# Reshaping a minibinder for the flagellar secretion chaperone FliS

The target is FliS from an unclassified member of the Lentisphaerota.

Target sequence: MAKRIIDSYQTIQRNTASPGQRVIMVYNAIVKNLNIASEAFGQADPQRFETINNSIQLADKLILELQLALDRERGGEVAKNLSDLYSFWREHLSGANAEKNPKKIDEVLKMAQELTNSWVEAEKQTRKS

Starting binder sequence: MSERERLKGLTDEDLEVIAAREILMGPGDPRESAEEVARFLEEQGLPEVAARFRKIVEEMLSQ

The two are predicted to dock like this:
Amino acid sequence: MAKRIIDSYQTIQRNTASPGQRVIMVYNAIVKNLNIASEAFGQADPQRFETINNSIQLADKLILELQLALDRERGGEVAKNLSDLYSFWREHLSGANAEKNPKKIDEVLKMAQELTNSWVEAEKQTRKS
Amino acid sequence: MSERERLKGLTDEDLEVIAAREILMGPGDPRESAEEVARFLEEQGLPEVAARFRKIVEEMLSQ
Repeated sequence: MAKRIIDSYQTIQRNTASPGQRVIMVYNAIVKNLNIASEAFGQADPQRFETINNSIQLADKLILELQLALDRERGGEVAKNLSDLYSFWREHLSGANAEKNPKKIDEVLKMAQELTNSWVEAEKQTRKS
Repeated sequence: MSERERLKGLTDEDLEVIAAREILMGPGDPRESAEEVARFLEEQGLPEVAARFRKIVEEMLSQ
């Protein structure tokens, strides 16, 4: 039932996506690439470190896009705290790549997944109002 | 180096970053904003790059 209603909206969806939906789309891409990097550590592929490097670098660039999209004037303290968190994620991922440390990747991945879930839940509440 | 040569050399990683930027910052509907970028690439004579970009955007929007 709900899937059919959503499909109908996708057919008519030429409307602007909400700010929350836009952020969720980019978070999903970040989580995807961090999962690729994390999973590559468990592979016997001799090119796994190239995969890890490329996936981390892409995730890093995507986090920067989120950081640059923040509206510091309208978001105030929340925007500042989120910007600091993104800076921490980027530093942590840089360290993970340099040290080849999958634990650091998994830590950022967990935080990104938790925030993605929070954005999705907040978006559901907004759509019902 | 010419703009067309630079655009021809864009990797799928580069295109994903461009797609994310359009989704976050683009005017109006993210799908329409991204399609304008794809049409621009076609106008530059780069239909294969435009096709890759459209696929990347489709994947991001379908998540």

Every structure and binding outcome here is computed, and none has been measured.

## The binder's second helix and the loop beyond it

Variant 1. With the starting binder as the baseline, what does p.Leu24Ile + p.Ser33Val do?

Prediction: It is predicted to bind far worse. Binder Leu24 normally nestles among target Val23, Val26, Glu65, Leu66 and Ala69, while Ser33, in the third helix, has no stable partner. The variant cannot be placed reliably, so there are no new contacts to examine. Both new residues branch at the beta carbon, which may strain their helices, and isoleucine may fit the leucine's site poorly.

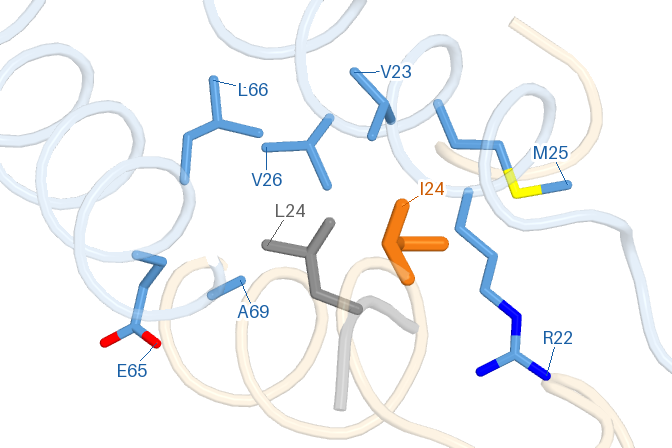
The site of p.Leu24Ile near target Val23, Val26 and Leu66, with the variant overlaid on the baseline pose, the old side chain gray, the new one orange and target residues blue. Dashes in these pictures mark polar contacts in a single prediction; some don't hold up in repeat predictions, and the text doesn't count them.

Variant 2. How does p.Glu13Asn + p.Asp29Pro compare with the baseline?

Prediction: This pair is predicted to bind better and becomes the baseline. Binder Asn13 rests against target Leu58, as the glutamate did. In the loop, Asp29 lay against target Asn15, whereas Pro29 only grazes target Arg22. Removing negative charge or stiffening the loop could help, but neither mutation is tested alone.

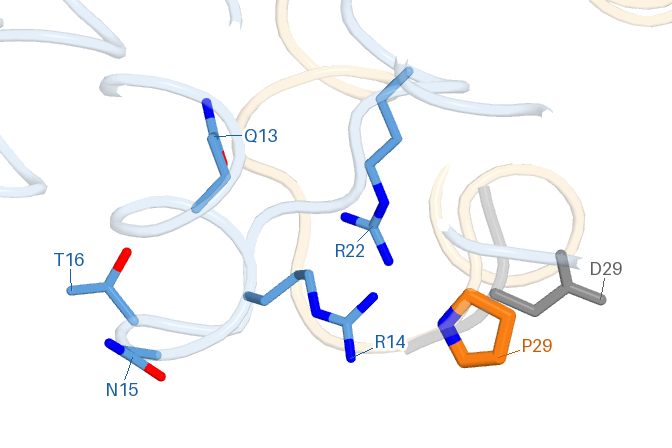
The p.Asp29Pro mutation beside target Asn15, Thr16 and Arg22.

Variant 3. What follows from p.Arg21Lys + p.Ile23Leu + p.Pro30Leu?

Prediction: The variant is predicted to bind worse, so the baseline stands. Binder Lys21 preserves the salt bridge to target Glu65, and Leu23 adds target Val26 to its neighbours Arg22 and Met25. However, Leu30 gives up the proline's contact with target Arg22 and merely brushes Asn15, while binder Gln63 leaves target Asn28. These losses may outweigh the gain.

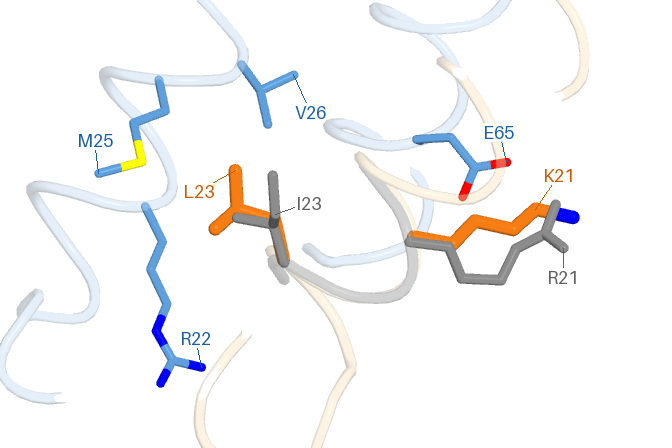
The p.Ile23Leu and p.Arg21Lys mutations with target Arg22, Met25, Val26 and Glu65, the old binder overlaid on the new pose.

Variant 4. How does p.Val17Met + p.Pro30Arg + p.Gln63Asn fare?

Prediction: Far worse binding is predicted, and the mutations are dropped. In the baseline, binder Val17 lies against target Lys61 and Glu65, Pro30 against target Arg22, and the terminal Gln63 against target Asn28. No dependable arrangement emerges for the variant. An arginine near target Arg22 could be repelled, but that remains conjecture.

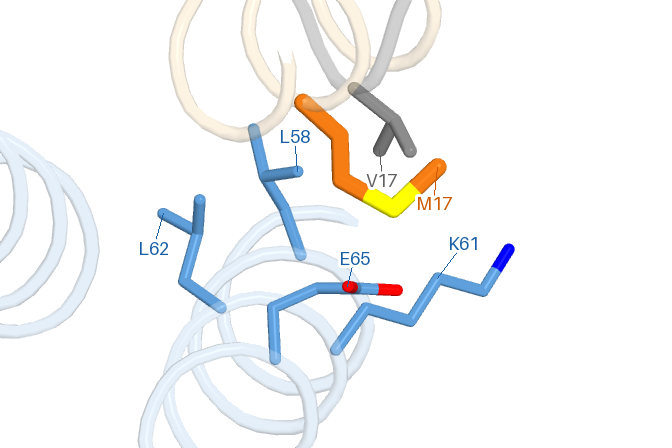
The p.Val17Met mutation with target Leu58, Lys61, Leu62 and Glu65.

## Around target Leu58 and Val26

Variant 5. What is the effect of p.Glu16Tyr + p.Pro30Gln?

Prediction: This design is predicted to bind far worse and is set aside. Binder Tyr16 still meets target Leu58. Gln30 stays against target Arg22 and hydrogen-bonds to the backbone of target Ala17, and binder Glu59 gains a salt bridge to target Lys32. These apparently favorable contacts do not explain the result.

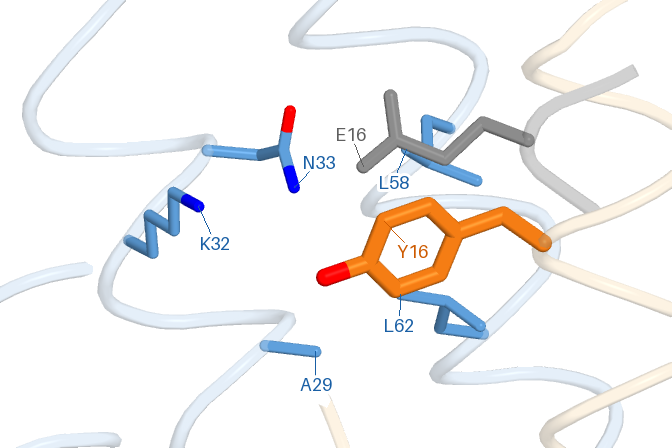
The p.Glu16Tyr mutation near target Ala29, Lys32 and Leu58.

Variant 6. What happens with p.Ser2Thr + p.Glu16Thr?

Prediction: The binder is predicted to bind better, and both mutations join the baseline. Its residue 2 has no lasting target contact in either form, while Thr16 takes over the glutamate's contact with target Leu58. A compact, neutral side chain plausibly suits that hydrophobic neighbour better than a carboxylate, although a contribution from Thr2 cannot be excluded.

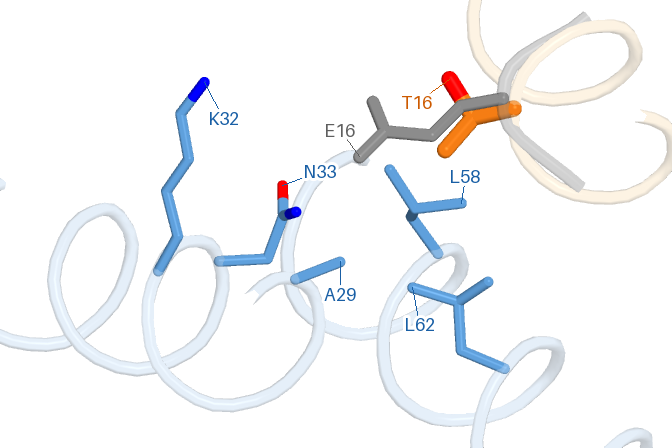
The p.Glu16Thr mutation near target Ala29, Leu58 and Leu62.

Variant 7. Where does p.Ala20Asn + p.Ile23Val leave the binder?

Prediction: It is predicted to bind far worse, leaving the baseline unchanged. Binder Ala20 ordinarily sits against target Val26, and Ile23 against target Arg22 and Met25. The variant has no trustworthy bound structure. Asparagine may be too large and polar for the alanine's place, and valine may fall short of the isoleucine's partners.

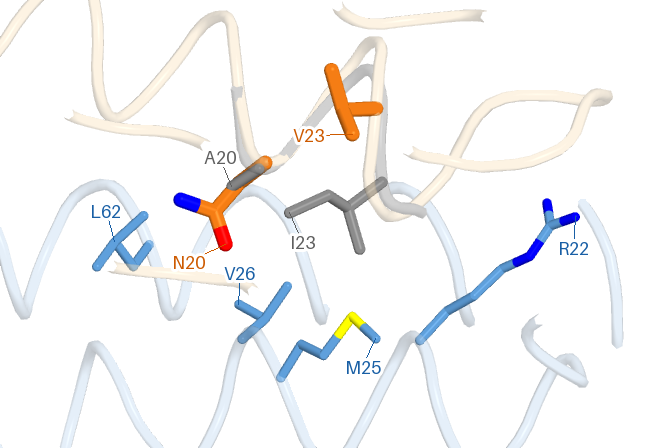
The p.Ala20Asn and p.Ile23Val mutations overlaid on the baseline pose, with target Arg22, Met25, Val26 and Leu62.

## The rim of the interface

Variant 8. What does p.Pro29Ile + p.Arg31Leu do where the loop enters the third helix?

Prediction: Predicted binding is far worse, and neither mutation is kept. Binder Pro29 skims target Asn15 and Arg22, whereas Ile29 skims target Thr16. Binder Arg31 lightly touches target Arg14 and Asn15, but Leu31 finds no regular partner. Such faint contacts hardly account for the decline, though exposed hydrophobic groups or an altered loop shape might.

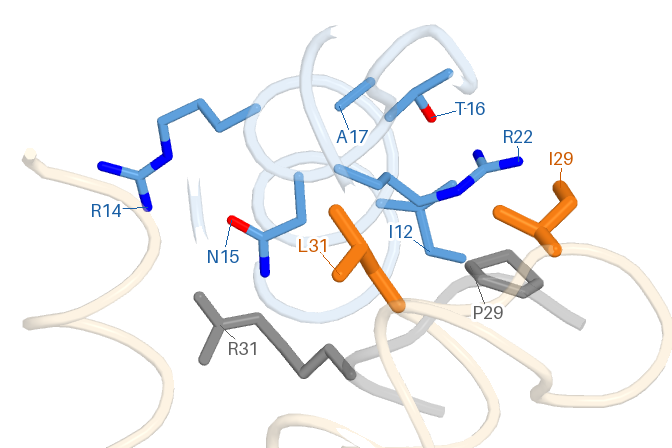
The p.Pro29Ile and p.Arg31Leu mutations beside target Arg14, Asn15, Thr16 and Arg22.

Variant 9. How does the binder respond to p.Met25Trp + p.Glu59Trp?

Prediction: With both tryptophans it is predicted to bind far worse, so the baseline holds. Binder Trp25 retains the methionine's contact with target Ala69. In the fourth helix, Trp59 leans on target Ala29 and Lys32, where Glu59 only just reached Lys32. Binder Leu24 loses target Ala69. The bulky rings may disturb how the helices settle, but the contacts give no firm cause.

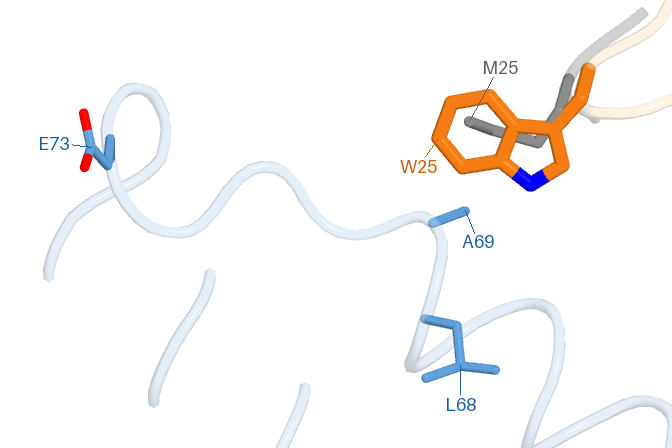
The p.Met25Trp mutation with target Leu68, Ala69 and Glu73.

Variant 10. What comes of p.Asn13Glu + p.Thr16Glu?

Prediction: Restoring the original glutamates gives a design predicted to bind far worse, and it is discarded. Both binder positions still touch target Leu58, but the hydrogen bond that Asn13 makes to the backbone of target Asn54 in the current baseline disappears. Since Thr2 and Pro29 remain, the result suggests that neutral residues at 13, 16 or both contribute to the earlier gains.

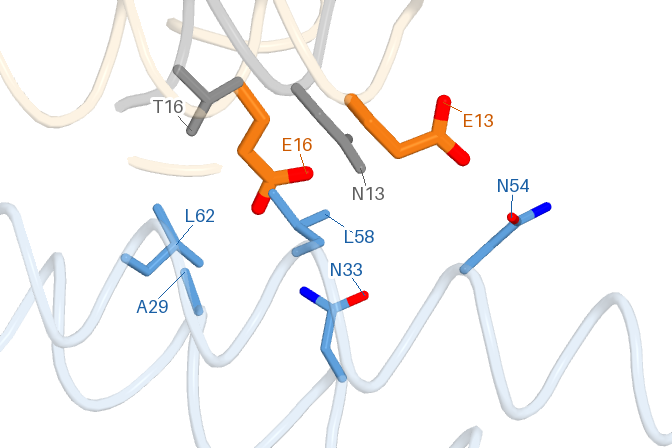
The p.Thr16Glu and p.Asn13Glu mutations near target Asn54, Leu58 and Leu62.

Variant 11. What should be expected from p.Pro29Ser + p.Phe40Glu + p.Val57Ala?

Prediction: This combination is predicted to bind better and becomes the baseline. Binder Ser29 is as peripheral as the proline, brushing target Thr16 and Arg22. Positions 40 and 57, in the third and fourth helices, make no consistent target contact before or after. Elsewhere, binder Glu59 gains a salt bridge to target Lys32, while Leu24 loses target Ala69. A small adjustment of the helical bundle is a possible cause, with no single mutation identifiable as responsible.

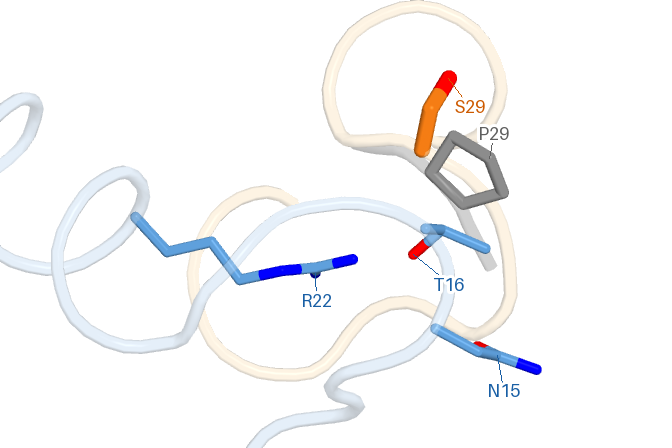
The p.Pro29Ser mutation beside target Asn15, Thr16 and Arg22.

## Along the target's helices, from Arg22 to Ala69

Variant 12. How does p.Asp14Asn + p.Leu24Arg + p.Met25Leu compare?

Prediction: It is predicted to bind far worse and goes no further. In the baseline, binder Asp14 grazes target Lys61, binder Met25 meets target Ala69, and Leu24 is surrounded by target Arg22, Val23, Val26, Glu65 and Leu66. The variant's position on the target is uncertain. Putting a charge into the leucine's largely hydrophobic site is the likeliest problem, though that change is not isolated.

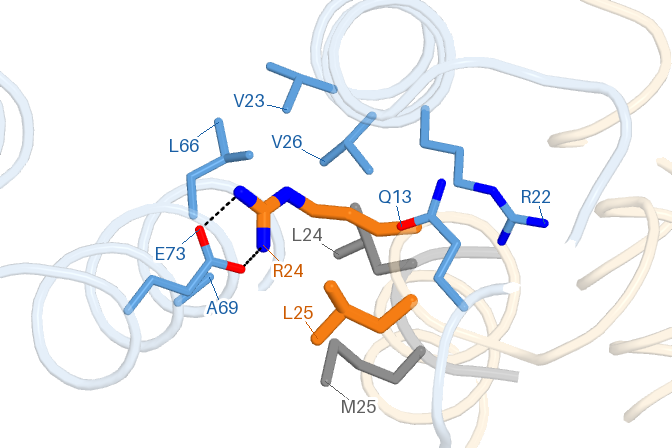
The p.Leu24Arg and p.Met25Leu mutations with target Arg22, Val23, Val26, Leu66 and Ala69.

Variant 13. What does p.Ile23His + p.Pro30Arg change?

Prediction: Binding is expected to be far worse, and the baseline is retained. Binder His23 keeps target Met25 but loses the isoleucine's packing and backbone hydrogen bond with target Arg22. Arg30 abandons the proline's contacts with target Ala17 and Arg22. The backbone bond from binder Gly28 to target Arg22 also goes, as does the Glu59 bridge to target Lys32. Together, the mutations appear to dismantle much of the cradle around target Arg22.

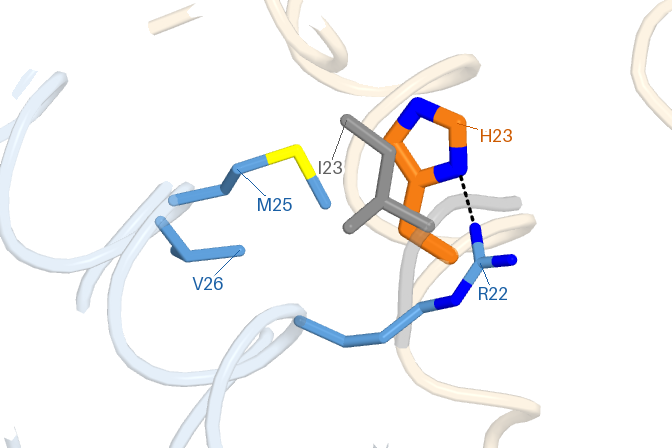
The p.Ile23His mutation with target Arg22, Met25 and Val26.

Variant 14. What is the outcome of p.Asn13Glu + p.Thr16Lys + p.Glu40Phe?

Prediction: The variant is predicted to bind far worse and is not adopted. Binder Glu13 forms a salt bridge to target Lys61, replacing the asparagine's contacts with target Asn54 and Leu58. Lys16 remains against target Leu58, position 40 still lacks a partner, and binder Glu59 loses its bridge to target Lys32. This is consistent with charge being unwelcome at 13 and 16, although the restored Phe40 may also matter.

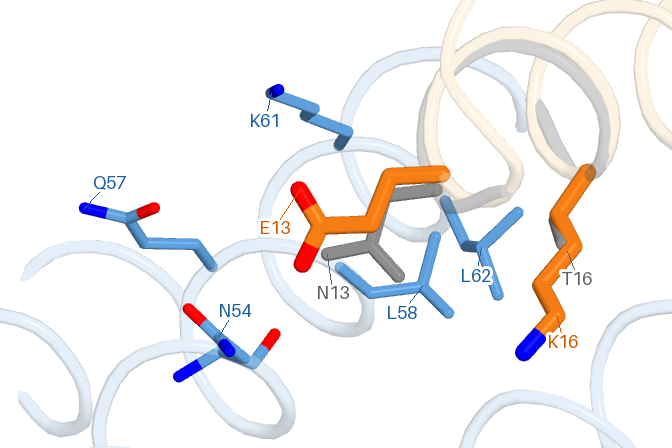
The p.Asn13Glu and p.Thr16Lys mutations near target Asn54, Leu58 and Lys61.

Variant 15. How does p.Ala20Ser + p.Ile23Thr affect the design?

Prediction: Worse binding is predicted, so neither mutation is carried forward. The partners are unchanged: binder Ser20 meets target Val26, while Thr23 lies against target Arg22 and Met25 and keeps its backbone bond to that arginine. The cost may be chemical, since hydroxyl groups shed water at a nonpolar surface and get little in return.

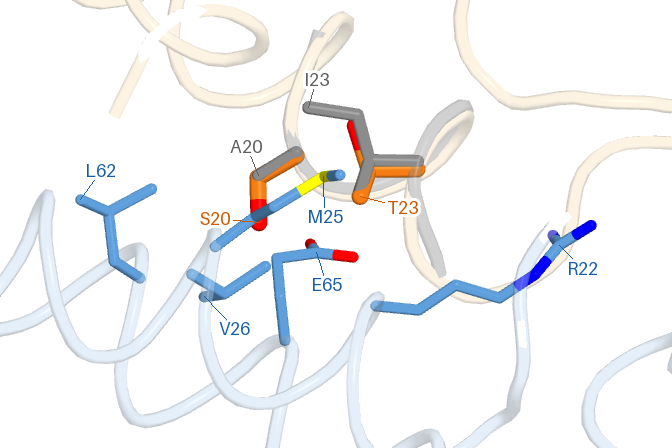
The p.Ile23Thr and p.Ala20Ser mutations with target Arg22, Met25, Val26 and Leu62.

Variant 16. What results from p.Thr16Val + p.Val17Tyr + p.Ser29Gln?

Prediction: This set is predicted to bind far worse, and the baseline stays. Binder Val16 keeps target Leu58, and Gln29 remains marginal. Tyr17 preserves the contacts with target Lys61 and Glu65 and adds a hydrogen bond to the latter. Binder Leu24 regains target Ala69, but Ala20 parts from target Val26 and Glu59 loses its salt bridge. The large tyrosine may wedge the helix away from its usual seat.

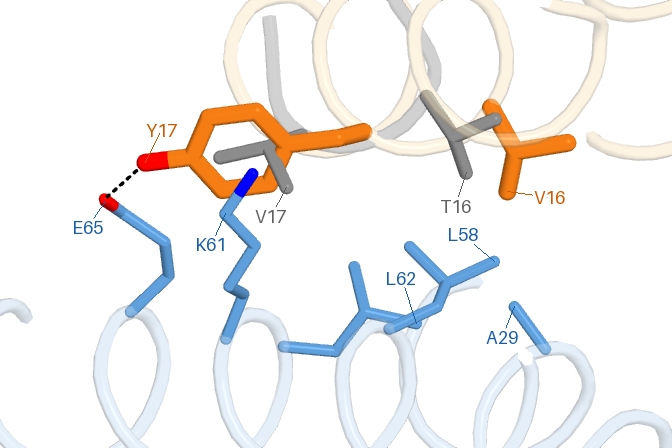
The p.Val17Tyr and p.Thr16Val mutations near target Leu58, Lys61 and Glu65.

Variant 17. How does p.Leu24Val + p.Gln63Ile turn out?

Prediction: The pair is predicted to bind far worse and is dropped. Binder Ile63 touches target Asn28 just as the glutamine did. Val24, however, reaches only target Val26, losing Arg22, Val23, Glu65 and Leu66. The shorter side chain probably leaves this site underfilled.

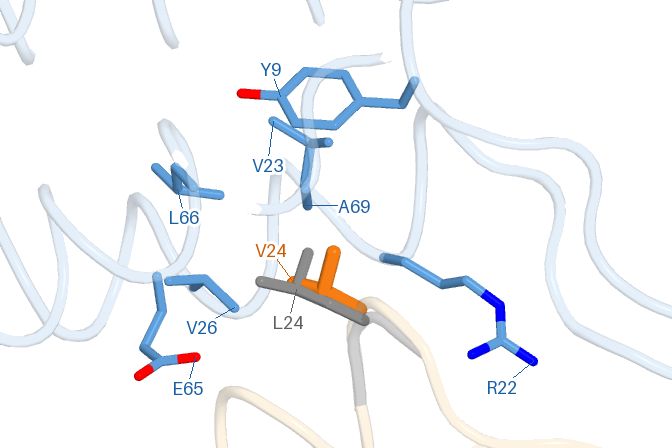
The p.Leu24Val mutation among target Arg22, Val23, Val26, Glu65 and Leu66.

Variant 18. What does p.Met25Glu + p.Gly26Ser do at the end of the second helix?

Prediction: It is predicted to bind about as well as the baseline, which remains in place. Binder Glu25 exchanges the contact with target Ala69 for a salt bridge to target Arg72, but approaches the similarly charged target Glu65. Ser26 keeps the backbone bond to target Arg22 and adds further hydrogen bonding to it, while binder Leu24 recovers target Ala69. The gains and penalties may cancel.

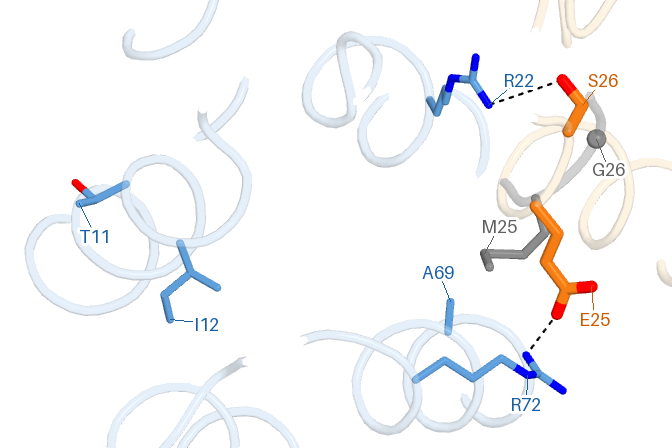
The p.Met25Glu and p.Gly26Ser mutations with target Arg22, Ala69 and Arg72.

## The interface as a whole

The best design is variant 11, which is predicted to bind far better than the start. Relative to that sequence, it carries p.Ser2Thr + p.Glu13Asn + p.Glu16Thr + p.Asp29Ser + p.Phe40Glu + p.Val57Ala.

Final binder sequence: MTERERLKGLTDNDLTVIAAREILMGPGSPRESAEEVARELEEQGLPEVAARFRKIAEEMLSQ

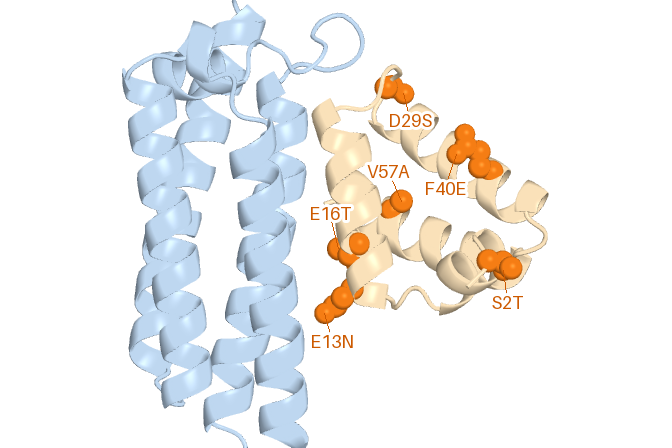
The final complex, with the target pale blue, the binder pale orange and side chains that differ from the start shown as orange spheres.

The predictions favor a closely fitted hydrophobic face on the binder's second helix. Leu24 fills the site around target Val23, Val26 and Leu66, Ile23 covers target Arg22 and Met25, and the small Ala20 meets target Val26. Alongside them, binder Val17 rests on target Lys61 and Glu65, and Arg21 pairs with that glutamate. Near target Leu58, the preference is for compact, neutral polar residues: Thr16, and Asn13 with its bond to the backbone of target Asn54.

The favored design also encloses target Arg22, using the backbone of binder residues 23, 26 and 28 and the ring of Pro30. Every variant replacing that proline is predicted to bind worse, though each carries other mutations. At the edge, binder Glu59, Leu61 and Gln63 meet target Lys32, Met25 and Asn28 respectively, and binder positions 25, 26 and 29 allow some variation.

Because the mutations come in groups, the cautions are inferences. The predictions argue against charge at binder positions 13 and 16, bulk at 17, polar groups at 20 and 23, paired tryptophans at 25 and 59, and shorter, beta-branched or charged replacements for Leu24. Above all, they favor preserving the fit around target Val26 and Arg22 over adding hydrogen bonds or salt bridges at its expense.